# Side-chain replacements in a minibinder against uL29c

The target was large ribosomal subunit protein uL29c from Phaeodactylum tricornutum.

Target sequence: MSLPAFTEISSFSNTEISVAIIETENQLFNLRFKKATRQSFKSHEIKNAKRRLAQLKTLLSLRLENLDQKDDNLINTLITN

Starting binder: MEELDEASRRRSAARRRALLKLIRSIRAAYLEVVGENPSPAQVRYLERVFRRLLAWILRIFRRVERRERAEEAAAARRSN

Computed backbone of the complex, before any changes:
């Protein structure tokens, strides 16, 4: 089911991307706080949150590059990675 | 010639409007997370996140504007 998450991200509105970026940064803060205070967390959570943040920023960057052009080719590029 | 200039102005204006809409969306998301009563340290972190994200978006926007101007200049040289 990993492919549906990629597709769902590609369909996000700019508002949904914005919320997701802020929420993911908040999640990273909380995870780093847990690590610093030796609280329970899974080591992959920080890695996964960083990956999601990079994906969201990449998508936002491409949408900014396409504000005045067709989106089809760039969306296909995001899908095929 | 005037039609090409007008099309360029419309694209730039559309980009500016989309940029402002995006910035409003990011600010609203930031304020919503801050309104959930986080610690002062978390508020400071999210403020830095918001400022850095805004600066990054503006750098991309300026890059796109410079690229469009360069492409228009190249096209003008080809038409000579």
């Amino acid at each position: 089911m990993s492919l549906p998450a990629f597709t769902e991200i590609s369909s996000f509105s700019n508002t949904e991307i914005s919320v997701a970026i802020i929420e993911t940064e908040n999640q990273l803060f909380n995870l780093r706080f847990k690590k610093a205070t030796r609280q329970s967390f899974k080591s992959h959570e920080i890695k996964n949150a960083k990956r999601r943040l990079a994906q969201l920023k990449t998508l936002l960057s491409l949408r900014l590059e396409n504000l005045d052009q067709k989106d089809d080719n760039l969306i296909n590029t995001l899908i095929t990675n | 010639m005037e039609e090409l200039d007008e099309a360029s102005r419309r694209r730039s204006a559309a980009r500016r409007r989309a940029l402002l809409k995006l910035i409003r969306s990011i600010r609203a998301a930031y304020l919503e997370v801050v309104g959930e009563n986080p610690s002062p340290a978390q508020v400071r972190y999210l403020e830095r996140v918001f400022r850095r994200l805004l600066a990054w978006i503006l750098r991309i926007f300026r890059r796109v504007e410079r690229r469009e101007r360069a492409e228009e200049a190249a096209a003008a040289r080809r038409s000579n």

Every structure and binding outcome here was computed rather than measured.

## 1. Q42K

Q42K was predicted to be tolerated, and the starting binder remained the template, the best design so far. Gln42 had hydrogen-bonded to target Asn26 and Asn30. Lysine, also a donor, kept the first bond and still lay against target Phe29.

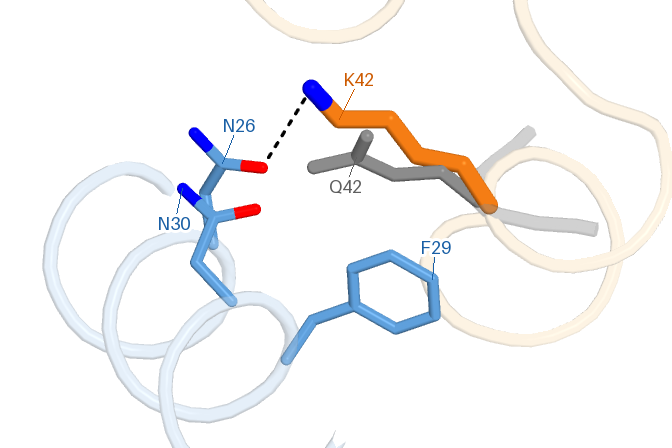
Q42K beside target Asn26, Phe29 and Asn30, with the old side chain gray, the new orange and target residues blue. These views use one predicted model apiece and draw its polar contacts as dashes; some don't hold up in repeat predictions, and the text doesn't count them.

## 2. S79R

S79R left the ranking about level and was not kept. Neither side chain, near the binder's C terminus, made lasting contact with the target.

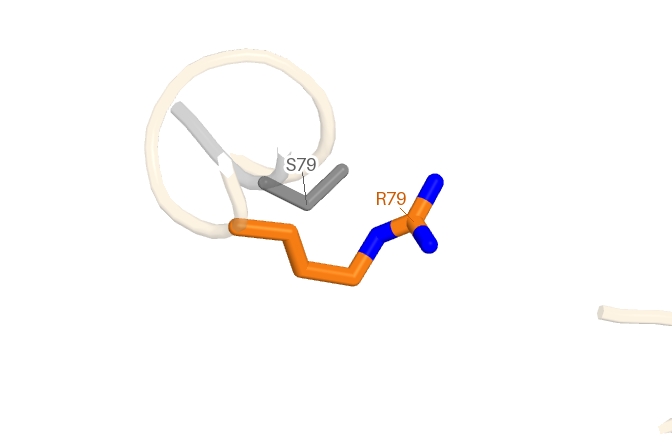
S79R, with the old binder overlaid on the new pose.

## 3. Y45M

The Y45M mutant ranked worse. Tyr45, on binder helix 2, had hydrogen-bonded to target Glu25 and rested against Glu25 and Phe29. Methionine lacks both hydroxyl and ring, which may explain why the mutant could not be placed reliably.

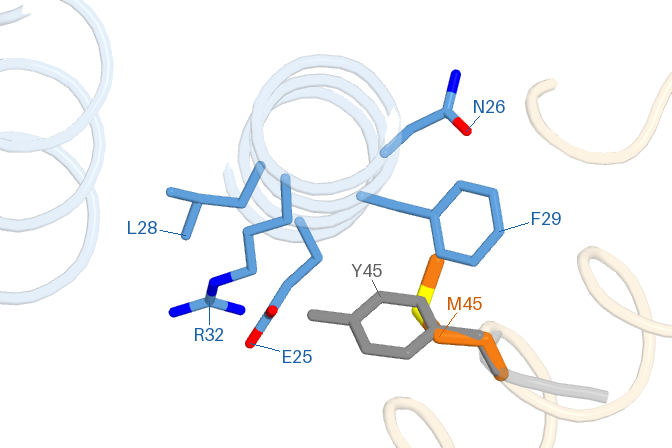
Y45M on the earlier pose, near target Glu25 and Phe29.

## 4. L22H, Q42Y, I57V

The calculation strongly disfavored L22H, Q42Y and I57V together. In the template, Leu22 touched target Asn14, Gln42 bonded to target Asn26 and Asn30, and Ile57 met target Leu60 and Leu64. No dependable complex emerged, and no single replacement could be blamed.

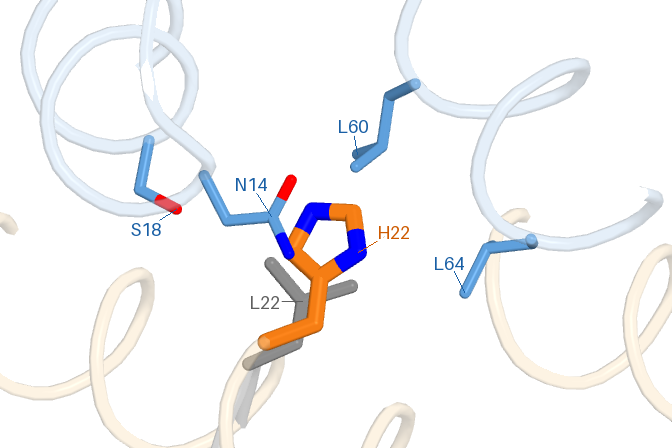
L22H on the earlier pose, near target Asn14, Ser18, Leu60 and Leu64.

## 5. R15L, Y30M, V49Y

With R15L, Y30M and V49Y, the design was far less likely to bind, by the model. Its placement was uncertain. Leucine could not reproduce Arg15's salt bridge to target Asp68, and tyrosine may have been too bulky where Val49 met target Glu25. Binder Tyr30 had only grazed target Ile22.

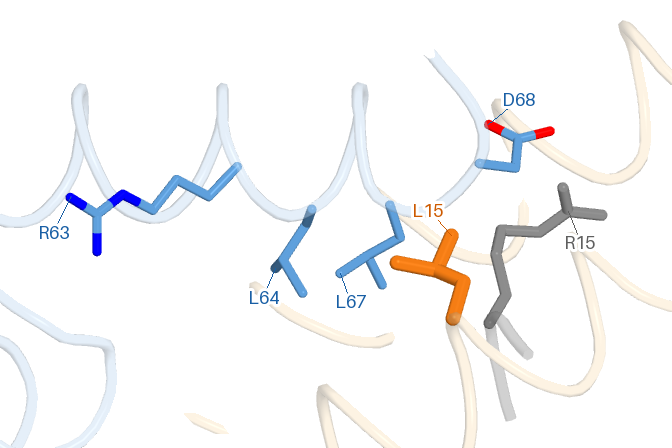
R15L on the earlier pose, near target Leu67 and Asp68.

## 6. I57E

I57E was predicted to be damaging and gave no trustworthy pose. Ile57 had sat against target Leu60 and Leu64, hydrophobic neighbors that would probably offer nothing to offset the cost of burying a carboxylate.

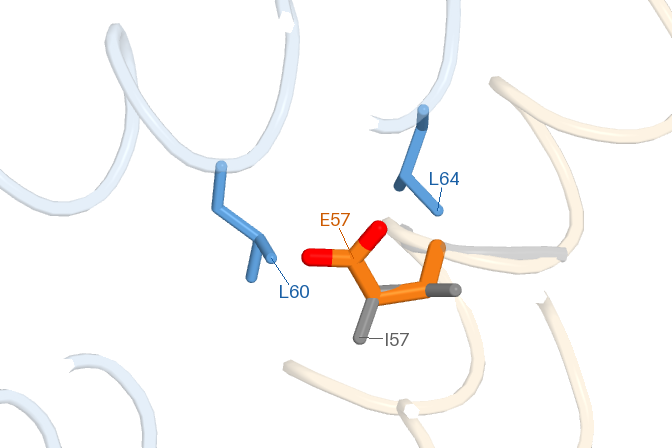
I57E on the earlier pose, near target Leu60 and Leu64.

## 7. E71R

E71R ranked better, and this mutant became the template. Neither residue steadily touched the target, so direct contacts did not explain the gain. Binder Ser25 newly met target Thr15, but had also done so in mutants 1 and 2 without benefit. Longer-range attraction to acidic target residues was one possibility.

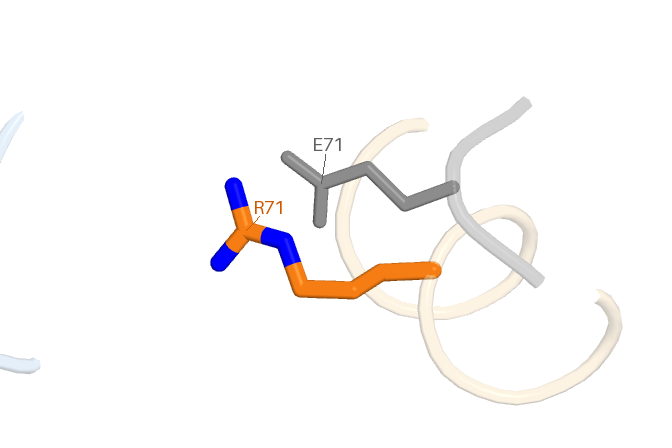
E71R, with no target residue close enough to draw.

## 8. S79R

On the new template, S79R was predicted to be tolerated and was set aside. Binder position 79 again stayed outside the interface.

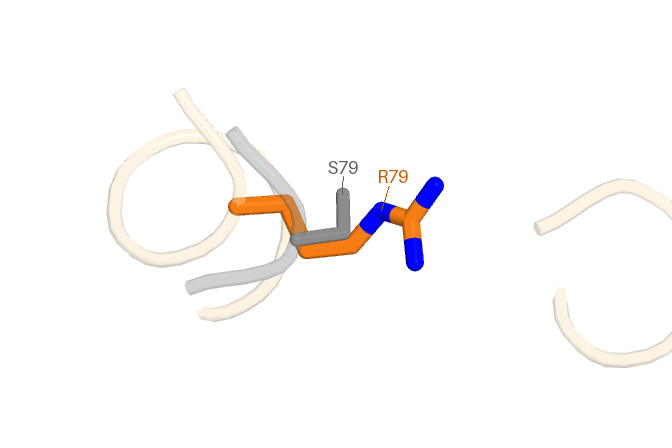
S79R, with the previous binder superposed on the new pose.

## 9. A75E

The calculation was indifferent to A75E, so the template stood. Neither alanine nor glutamate engaged the target, and binder Ile26 lost contact with target Ile22 at no evident cost.

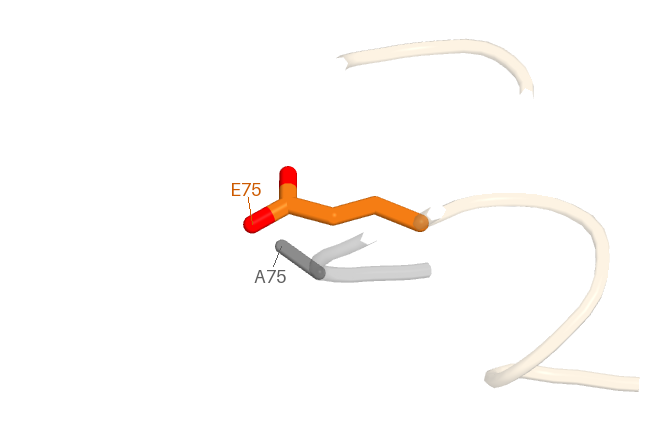
A75E, with no target residue in drawing range.

## 10. E32R, Q42K, E68A

E32R, Q42K and E68A were jointly predicted to be advantageous, and all entered the template. Unlike Glu32, Arg32 on helix 1 reached the target, forming a salt bridge with its Glu23. Ala68 nestled against target Asp68, where Glu68 had brought two negative charges together. Lys42 preserved glutamine's contacts. Since Q42K alone had been neutral, better charge matching at 32 and 68 was a plausible cause, though neither replacement was isolated.

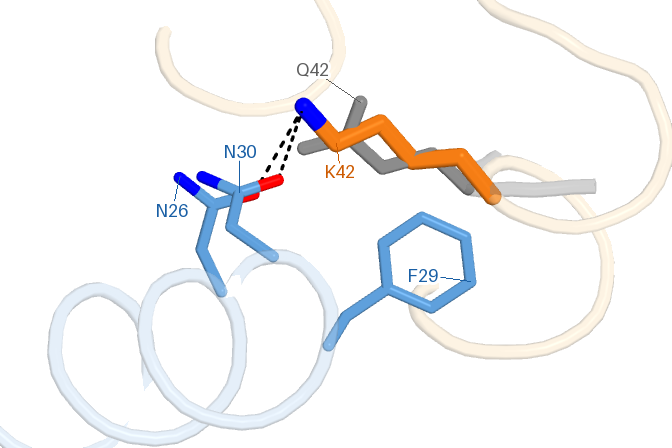
Q42K beside target Asn26, Phe29 and Asn30.

## 11. R32K, Y45E, V64L

The mutant carrying R32K, Y45E and V64L ranked far worse. Lys32, although positive, lost the bridge to target Glu23. Glu45 still touched target Phe29 but gave up tyrosine's hydrogen bonds to the target's Glu25 and Arg32, and Glu25 may have repelled it. Binder Val64 had contacted target Glu65, Leu67 and Asp68, whereas leucine retained only Glu65.

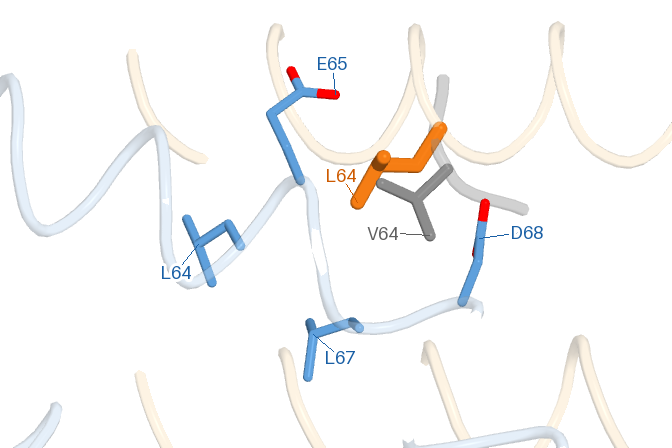
V64L beside target Leu64, Glu65, Leu67 and Asp68.

## 12. S79R

S79R once more ranked about the same and was not adopted. The added charge still found no steady partner on the target.

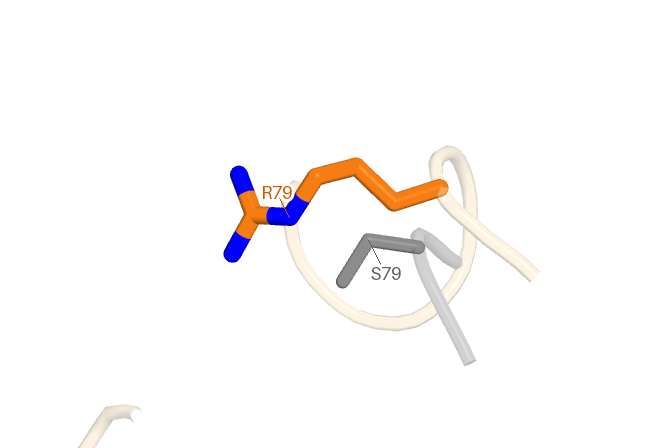
S79R, with no target residue near enough to show.

## 13. L46R, V49N, R71L

Combining L46R, V49N and R71L was predicted to be severely damaging. Where Leu46 had leaned on target Asn26, arginine hydrogen-bonded to both Asn26 and Asn30. However, polar Asn49 only brushed target Glu25, and Leu71 lost the salt bridge and backbone hydrogen bond that Arg71 by then made with target Asp68. Such losses may have outweighed the new bonds.

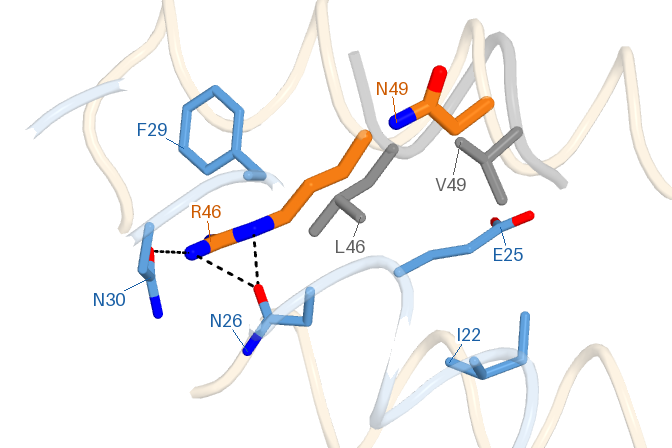
L46R and V49N beside target Ile22, Glu25, Asn26, Phe29 and Asn30.

## 14. V33I, I57L

The calculation favored V33I with I57L, and both joined the template. Ile33 met the same target residues as valine (Ile22, Glu23 and Asn26), perhaps filling the space better with its extra carbon. Leu57 only skimmed target Leu60 and Leu64, whereas Ile57 had rested on the latter. The contacts offered no clear explanation for the gain.

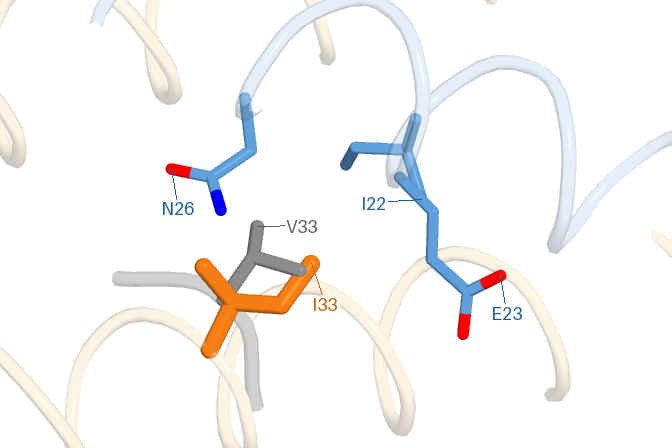
V33I beside target Ile22, Glu23 and Asn26.

## 15. L22F, R32Y

L22F and R32Y made binding far less likely, by the model. Phe22 kept leucine's contacts with target Asn14 and Leu64 and added Leu60, while Tyr32 lost the bridge to target Glu23. Binder Phe61 also parted from target Leu64 and Leu67. Crowding by the new ring at 22, the missing charge, or both could have been responsible.

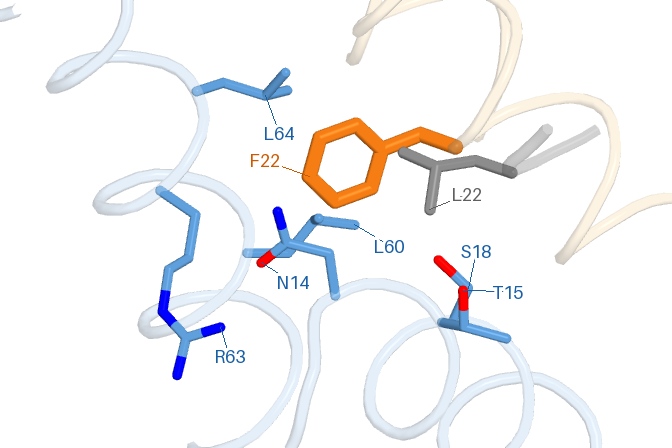
L22F beside target Asn14, Leu60 and Leu64.

## 16. A14E, F61Y

A14E with F61Y was disfavored by the calculation. Glu14 just reached target Ile75, but the more polar Tyr61 lost phenylalanine's packing against target Leu64 and Leu67. Binder Arg15 and Val64 also left target Leu67. Binder Arg11 traded contact with target Asp71 for a salt bridge to Asp72, apparently too little to compensate.

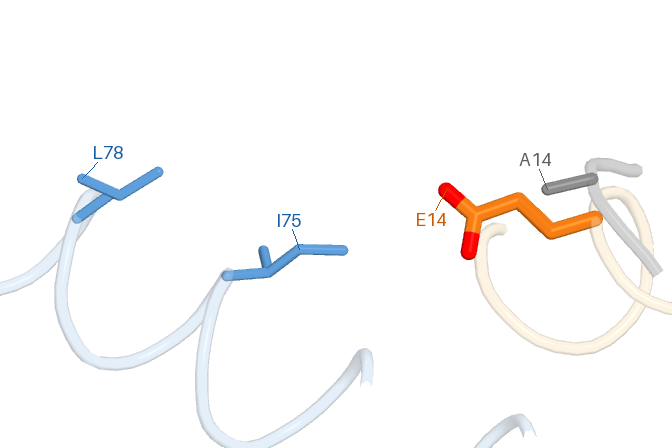
A14E beside target Ile75 and Leu78.

## 17. S25A, Y30W, F61Y

S25A, Y30W and F61Y were predicted to be tolerated together, and the template was unchanged. Ala25, like serine, lightly touched target Thr15 and Val19, and Trp30 kept a ring against target Ile22. Tyr61 again lacked steady contacts, suggesting that this loss alone did not account for mutant 16.

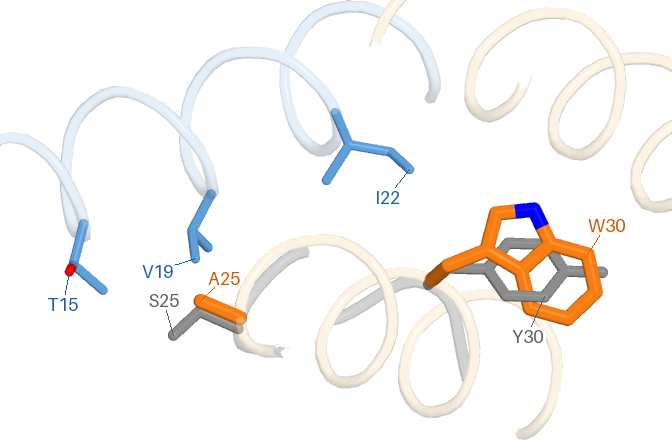
S25A and Y30W beside target Thr15, Val19 and Ile22.

## 18. R32H, F61W

Pairing R32H with F61W gave a worse ranking. Histidine, shorter than arginine and mostly neutral, did not bridge to target Glu23, and bulky Trp61 lost hold of target Leu64 and Leu67. As in mutant 16, binder Arg15 and Val64 left target Leu67 and binder Arg11 left target Asp71, so a wider loosening may have contributed.

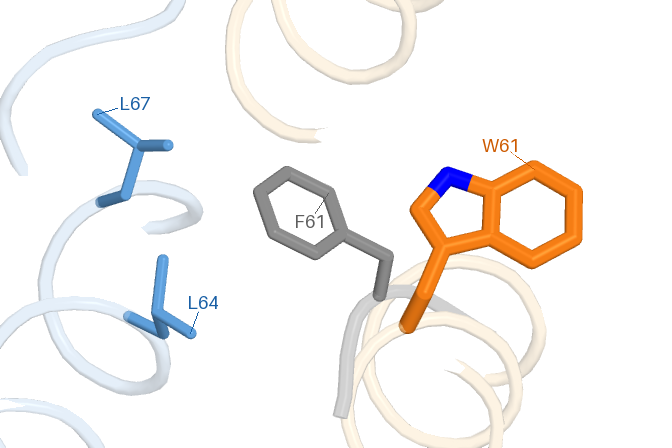
F61W beside target Leu64 and Leu67.

## The final design and what the predictions favored

Mutant 14 was the best overall and ranked far better than the start, with a confidently predicted interface. It carried E32R, V33I, Q42K, I57L, E68A and E71R.

Final binder: MEELDEASRRRSAARRRALLKLIRSIRAAYLRIVGENPSPAKVRYLERVFRRLLAWLLRIFRRVERRARAREAAAARRSN

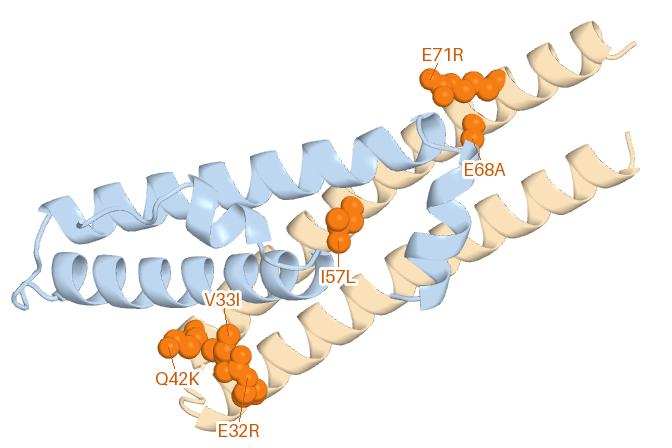
The final complex, with the target pale blue, the binder pale orange and side chains that differ from the start as orange spheres.

The predictions favored nonpolar side chains against the target's Leu60, Leu64 and Leu67, supplied by binder Leu22, Trp56, Ile60, Phe61 and Val64, with an aliphatic residue at 57 alongside. Binder Ile33 and an aromatic ring at 30 covered target Ile22. Binder Tyr45 and compact Val49 suited target Glu25, while a hydrogen-bond donor at 42, glutamine or lysine, served target Asn26.

Opposite the target's acidic residues, the model preferred positive or neutral side chains: binder Arg32 faced Glu23, Arg63 and Arg67 faced Glu65, and Arg71 and Ala68 faced Asp68. The replacements at binder 75 and 79 made little difference.

The clearest things to avoid were methionine in place of binder Tyr45 and an acid at 57. Mutants that gave up binder Arg32, Leu22 or Val49 were also consistently disfavored, although each carried other replacements that may have shared the blame.